Client: The target is a DUF3310 domain-containing protein from Bifidobacteriaceae: MSTPEYYKYDDGETHFECFDISRYYSGDWARVIQYVFRWQKKGGVEDLEKALACAKDARGNGMTPHPIIKSHILRRTINKKLYILWTQDFSNASKVWKNIKMHYDATDEVIDALEEMIRGAK

The starting minibinder is: MLDDRELESIARDLADWMEEAGEISSGEREARRRALLEVFRDRVASGASDEEFVRYLRELFRRYASR

Predicted starting complex, target first:
């Protein structure tokens, strides 16, 4: 098993890895997903600050948080995982996951959610 | 917390997953989407807390997401 534990999701019924989502996004948004996915198990608030920096860089370059694939079937599979992450824990990154899933032109909403999480973690 | 556009997006996705799972036909998908949306709107209007509503949605998502 080569994937680090902090990149695994497992609730006894649903199993996937962060890369099952993040590999289908642009570089900055892939990093946002990866930093937010792992922050509680690895980097803490530092990972959230890295995610925020990536989201701001994406905004400055006009990149929105949506998958760079055209497969409707793959998008449904990614969306299922994002829905699970959104609804797992209200006190965690749920606003980030909701906005990435619901509004793939919602860069400002993701930035706002990250800033809120950083304030709550300090 | 959830606005009406977000409820519409959820209803659409669930109806799509129900069709994918074989619970409904393609001809039934739009009717199911509307029925789901009405249920969601009624739960929000009846004062369900955001936490209660998201928990309810999680059970629906897990049913289809793990298949």
């Amino acid at each position: 098993m080569s994937t680090p534990e902090y990149y695994k999701y497992d609730d006894g019924e649903t199993h996937f890895e962060c890369f099952d989502i993040s590999r289908y996004y642009s570089g900055d948004w892939a990093r946002v997903i990866q930093y937010v996915f792992r922050w509680q198990k690895k980097g803490g608030v530092e990972d959230l600050e890295k995610a925020l920096a990536c989201a701001k860089d994406a905004r400055g370059n006009g990149m929105t948080p949506h998958p760079i694939i055209k497969s409707h079937i793959l998008r449904r599979t990614i969306n299922k995982k994002l829905y699970i992450l959104w609804t797992q824990d209200f006190s965690n990154a749920s606003k980030v996951w909701k906005n990435i899933k619901m509004h793939y032109d919602a860069t400002d909403e993701v930035i706002d959610a990250l800033e809120e999480m950083i304030r709550g973690a300090k | 917390m959830l606005d009406d556009r977000e409820l519409e997006s959820i209803a659409r996705d669930l109806a799509d997953w129900m069709e994918e799972a074989g619970e409904i036909s393609s001809g039934e998908r739009e009717a199911r989407r509307r029925a789901l949306l009405e249920v969601f709107r009624d739960r929000v209007a009846s004062g369900a807390s955001d936490e209660e509503f998201v928990r309810y949605l999680r059970e629906l998502f897990r049913r289809y997401a793990s298949r």

Consultant: All structures and changes in binding discussed here are computed predictions, not laboratory measurements.

Client: The first mutant of the binder is E20Q/R58L/F61W/A65K. On the target, E20 pairs with K80, R58 with D11 and the T87 and Q88 backbone; F61 touches Y83, W86 and T87, and A65 touches K80 and I84.

Consultant: This is expected to reduce affinity sharply, so the starting design remains the parent. No reliable pose emerges. Lost salt bridges and added bulk could both contribute.

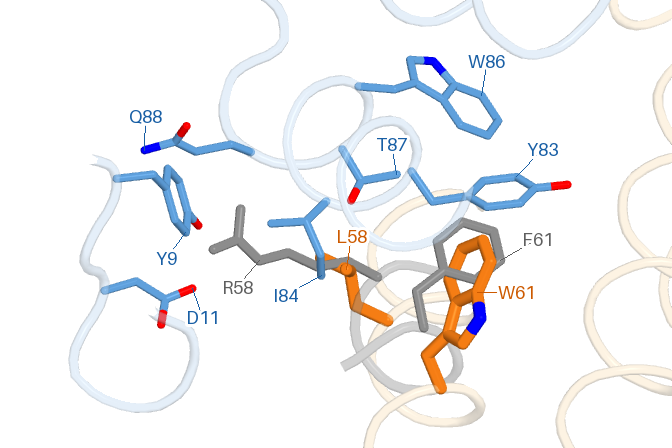
F61W and R58L are overlaid on the parent's pose near target D11, Y83, W86 and T87, with old side chains gray, new ones orange and target residues blue. In every panel, a dashed line is a polar contact in that particular model; the discussion ignores those that don't recur across predictions.

Client: What about D13E/D50N/V54R/F61R? D13 bonds to target Y83 and K101, D50 grazes F90, V54 meets T87 and F90, and F61 lies against Y83, W86 and T87.

Consultant: Predicted affinity falls steeply, and the binder has no convincing placement. Putting arginines against a largely nonpolar surface is a plausible cause.

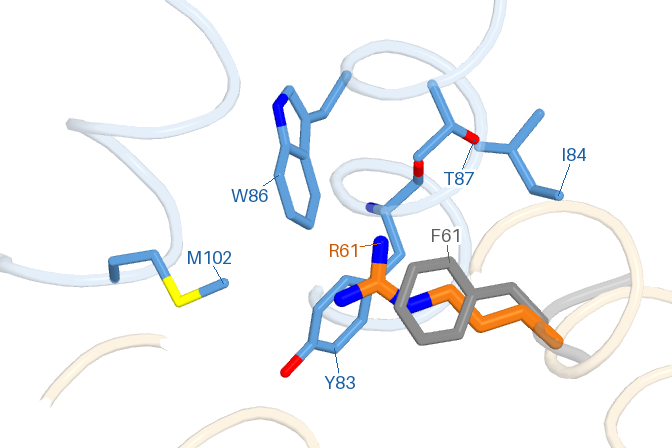
F61R is overlaid on the parent's pose beside target Y83, W86 and T87.

Client: And E6R/D16E/R58L/Y64W? E6 contacts target K98, M102 and H103, D16 touches R76, R58 holds D11, T87 and Q88, and Y64 brushes K80.

Consultant: A large reduction in affinity is expected, with no dependable pose. Binder R6 may repel target K98, and leucine cannot supply R58's side-chain hydrogen bonds.

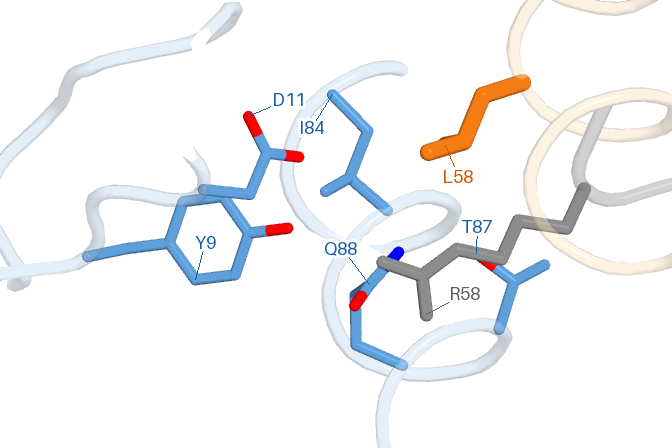
R58L is shown with target D11, T87 and Q88.

Client: In D50W/R62K, D50 only skims target F90, while R62 forms salt bridges with D11 and E13.

Consultant: Affinity is predicted to stay about level, and the parent is kept. W50 grazes target W86 and K62 has no lasting contact, while binder R5 gains target Y104 and E109. R62's bridges seem dispensable, or are compensated for.

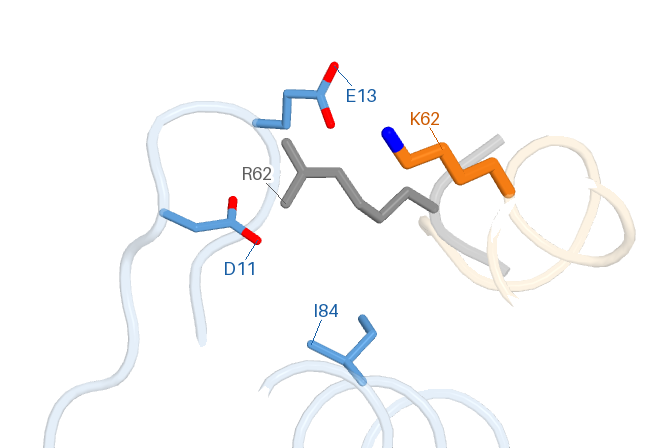
R62K appears near target D11, E13 and I84.

Client: How does E6L/W17L/E51P/V54M fare? E6 engages target K98, M102 and H103, W17 covers K80 and Y83, E51 touches F90, and V54 touches T87 and F90.

Consultant: It is expected to reduce affinity greatly, and its placement is uncertain. Losing a charge pair and a broad ring may matter, as may proline's strain on helix 3.

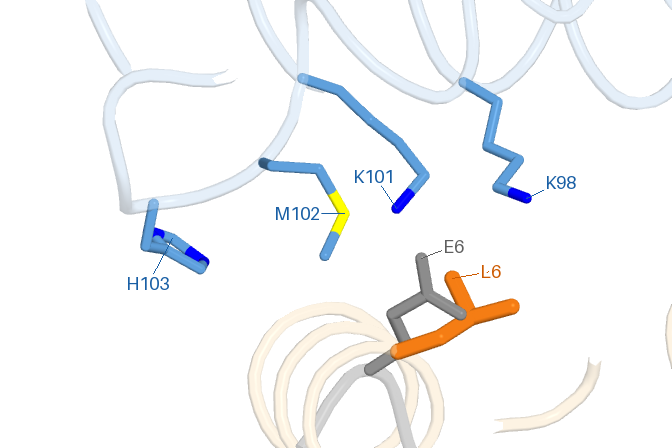
E6L is shown among target K98, M102 and H103.

Client: I10V shortens a helix 1 side chain resting on target Y83, W86 and M102.

Consultant: That is expected to enhance affinity, and this mutant becomes the parent. Valine, one carbon smaller, keeps only target Y83 here. The contacts do not explain the gain.

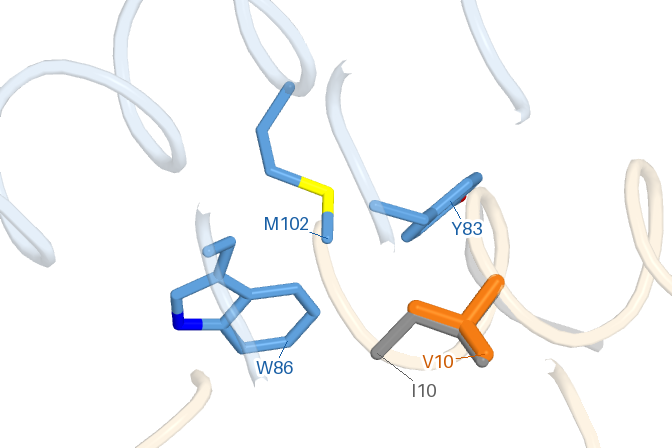
I10V is shown against target Y83, W86 and M102.

Client: What of L2I/F61I? L2, in a loop, touches target W86; F61, on helix 3, touches Y83, W86 and T87.

Consultant: A large enhancement in affinity is predicted, making this the parent. I2 has no stable contact and I61 keeps target Y83. Binder D13 gains a hydrogen bond to target N79, D16 a salt bridge to R76, and E20 packing against R76. A smaller residue at 61 may let helix 1 settle better, though neither edit is tested alone.

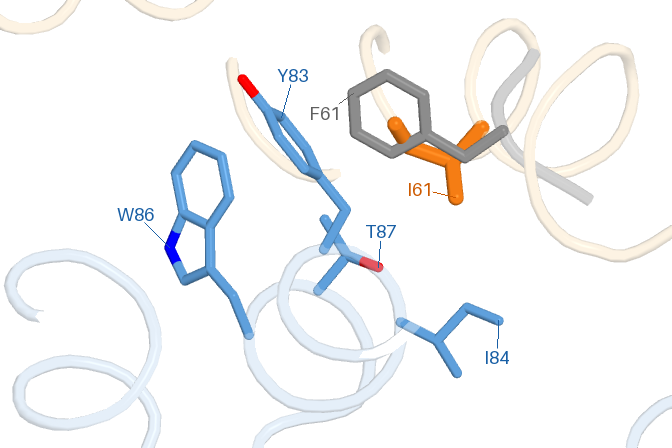
F61I appears beside target Y83, I84, W86 and T87.

Client: V10I restores isoleucine where valine now touches target Y83 and W86.

Consultant: Expected affinity is essentially unchanged, so valine stays. I10 regains target M102, while binder R5 loses target Y104 and E109. Valine's earlier advantage apparently depends on the surrounding sequence.

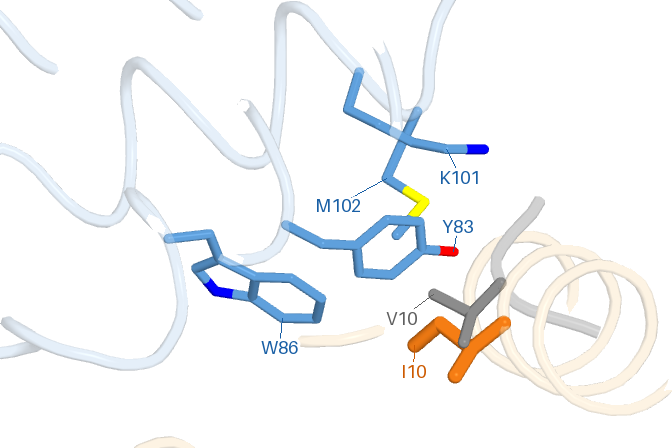
V10I is shown with target Y83, W86 and M102.

Client: Consider D13H/W17D/E20H/R58Y. D13 bonds to target N79, Y83 and H103, W17 covers R76, K80 and Y83, E20 pairs with R76 and K80, and R58 bonds to the T87 backbone.

Consultant: Modelled affinity drops heavily, and no trustworthy pose remains. Helix 1 probably suffers from losing its existing acids and its large ring together.

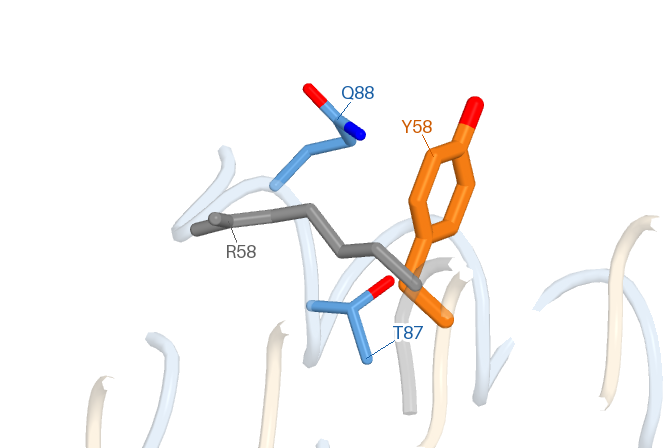
R58Y is overlaid on the parent's pose near target T87 and Q88.

Client: And R5F/I61W? R5 lies on target Y104 and pairs with E109; I61 touches Y83.

Consultant: The pair is expected to reduce affinity substantially. F5 meets target H103 instead, and W61 spreads over K80, Y83 and I84, while binder D13 loses target Y83. The bulky ring may displace helix 1, though the lost R5 salt bridge could also matter.

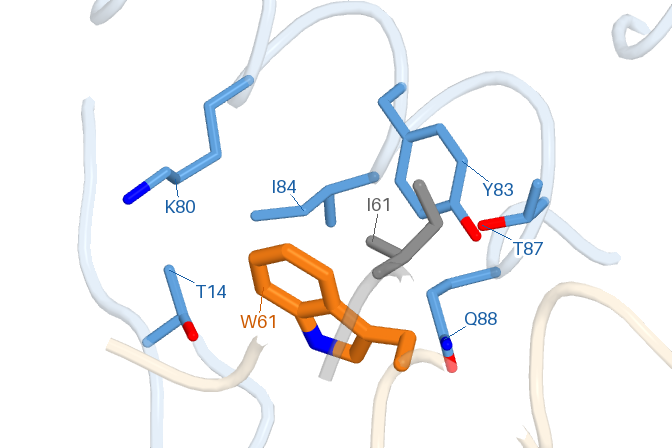
I61W is shown against target K80, Y83 and I84.

Client: W17A/I61R changes two residues touching target Y83, with W17 also covering R76 and K80.

Consultant: Much weaker binding is predicted, without a credible pose. Alanine likely leaves the target's side chains uncovered, while arginine brings charge to a nonpolar contact.

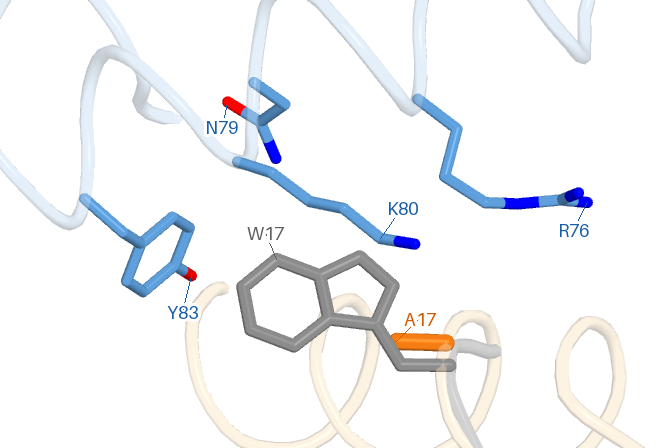
W17A is overlaid on the parent's pose beside target R76, K80 and Y83.

Client: What happens with E6D/D16E/I61V/R62E? E6 contacts target K98 and M102, D16 pairs with R76, I61 touches Y83, and R62 pairs with E13.

Consultant: These edits are expected to enhance affinity, and all pass into the parent. D6 keeps target K98 and M102 and adds a hydrogen bond to Y104; V61 touches Y83 and I84. E16 and E62 hardly reach the target, while binder D13 gains a salt bridge to target K101. Shorter side chains at 6 and 61 may fit more closely, but no edit is isolated.

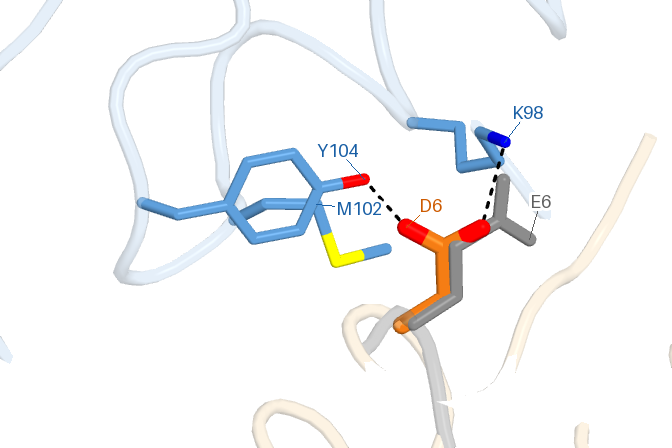
E6D is shown with target K98, M102 and Y104.

Client: Next is S9D/V10W/D13F/A65D. S9 contacts target M102 and H103, V10 meets Y83 and W86, D13 holds N79, Y83, K101 and H103, and A65 touches K80.

Consultant: The prediction is a major reduction in affinity. The binder shifts, with D9 pairing with target K98, D65 with K80, and W10 touching W86 and T87. F13 still meets target Y83 and K101 but loses the polar bonds, which the new bridges seemingly cannot replace.

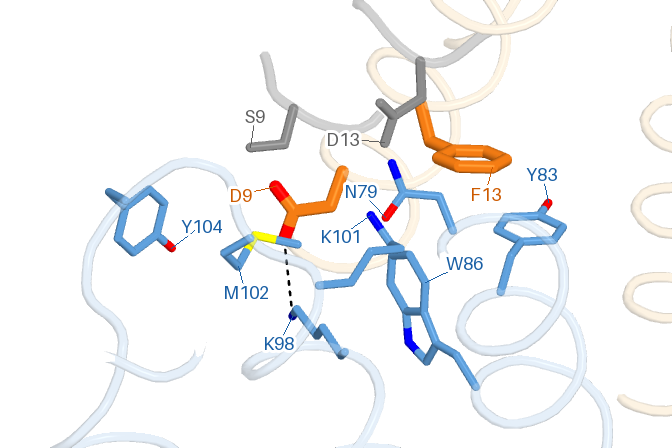
D13F and S9D appear among target N79, Y83, K98 and K101.

Client: How about D6E/E20Q? D6 engages target K98, M102 and Y104, and E20 bridges to R76 and K80.

Consultant: This is expected to reduce affinity. E6 loses target Y104, and Q20 makes hydrogen bonds in place of salt bridges. Either the longer acid or the missing charge could be responsible.

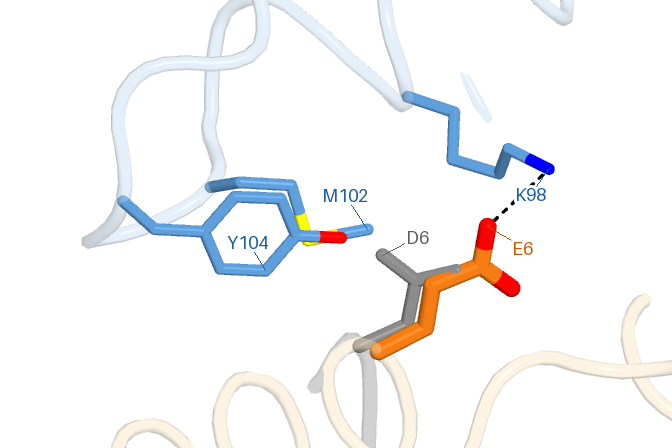
D6E is shown beside target K98, M102 and Y104.

Client: R58M replaces an arginine that rests on target T87 and hydrogen-bonds to its backbone.

Consultant: Predicted affinity is far lower. M58 touches target I84 and T87, but the binder moves, and D6 and S9 lose hydrogen bonds to target Y104 and H103. Arginine's bond, which methionine cannot make, probably helps position the whole binder.

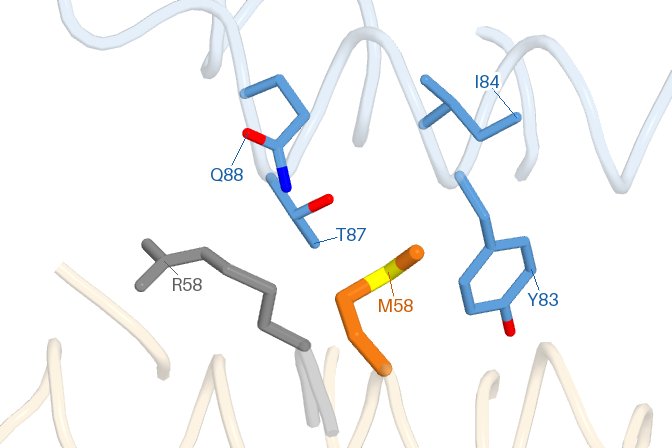
R58M appears near target I84, T87 and Q88.

Client: And A65T, where alanine sits against target K80?

Consultant: A reduction in affinity is expected. T65 adds target I84, yet binder D6 and S9 again lose those hydrogen bonds. The branched side chain may nudge the binder out of alignment.

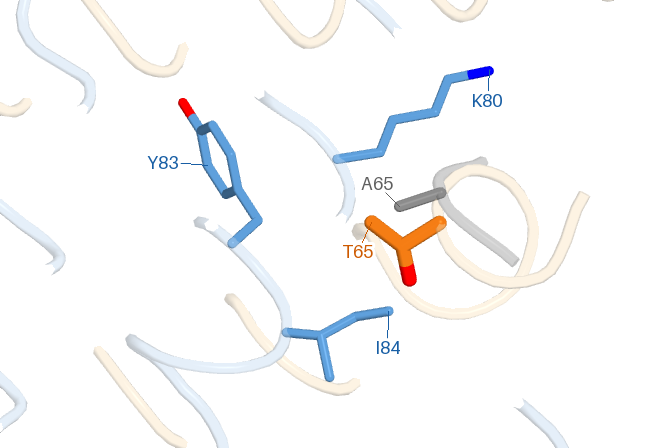
A65T is shown with target K80, Y83 and I84.

Client: Y64Q changes a tyrosine that only brushes target K80.

Consultant: It is expected to reduce affinity markedly. The Q64 backbone bonds to target K80, while binder D6 and S9 lose their bonds to target Y104 and H103. Local contacts do not explain this; the tyrosine may support the binder's own fold.

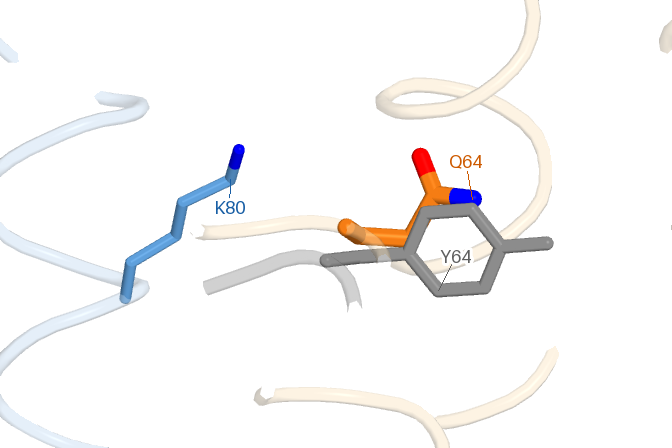
Y64Q is shown beside target K80.

Client: What about D13G/V54A? D13 links target N79, Y83, K101 and H103, and V54 rests on W86 and T87.

Consultant: A severe loss of affinity is predicted, with no settled pose. Glycine removes the bonding side chain and may loosen helix 1, while alanine offers less packing surface.

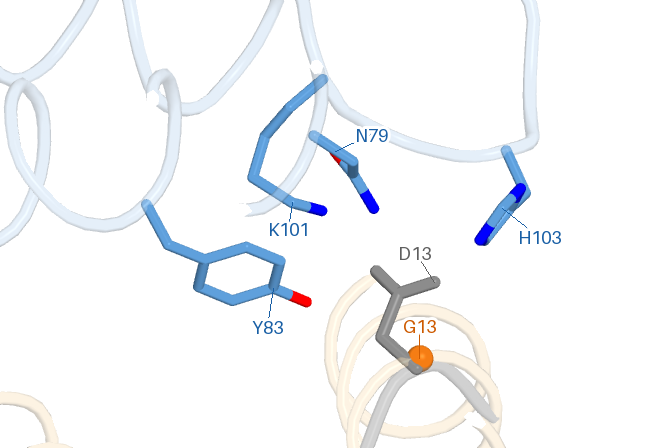
D13G is overlaid on the parent's pose among target N79, Y83, K101 and H103.

Client: In R5D/D13S, R5 contacts target Y104 and E109, and D13 has those same partners, N79, Y83, K101 and H103.

Consultant: This is expected to reduce affinity strongly. D5 merely skims target M102, and S13 retains only Y83. Serine probably cannot sustain aspartate's network, and D5 may be repelled by target E109.

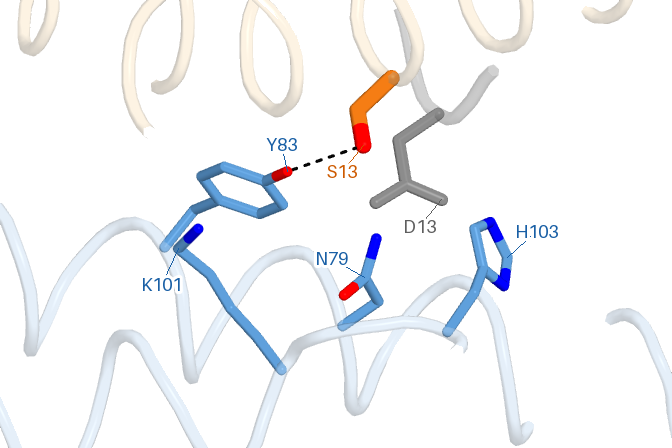
D13S is shown with target N79, Y83, K101 and H103.

Client: Which design is best overall?

Consultant: The parent carrying L2I/E6D/I10V/D16E/F61V/R62E, which has a confidently modelled interface and much higher predicted affinity than the start: MIDDRDLESVARDLAEWMEEAGEISSGEREARRRALLEVFRDRVASGASDEEFVRYLRELVERYASR

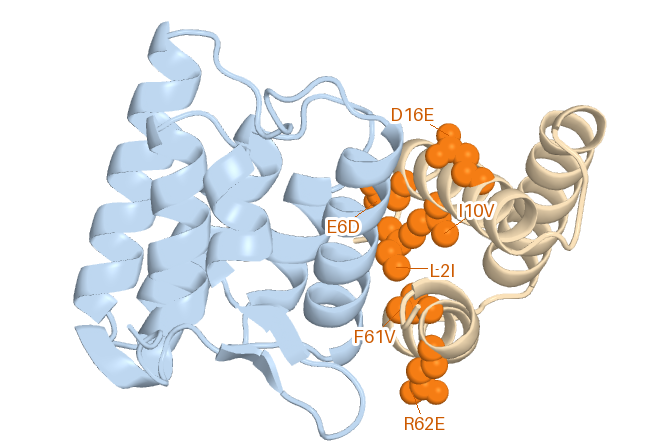
The final complex has the target in pale blue and the binder in pale orange, with side chains that differ from the start as orange spheres.

Client: What does this target want from a binder?

Consultant: The predictions favor a polar helix 1 matched to the target's charges: D13 among target N79, Y83, K101 and H103, a short acid at 6 for K98 and Y104, and E20 for R76 and K80. Binder R5 pairs with target E109, S9 bonds to the H103 backbone, and W17 provides a broad ring over R76, K80 and Y83.

Against target Y83, I84, W86 and T87, they favor modest aliphatic side chains at binder positions 10, 54, 57 and 61. Single edits support keeping R58, with its bond to the target backbone, along with Y64 and a small A65.

They disfavor bulky or charged residues in that nonpolar patch, and replacing binder D13 or W17, although this evidence comes from combined edits. An extra local contact seems a poor trade when it costs helix 1 its hydrogen bonds.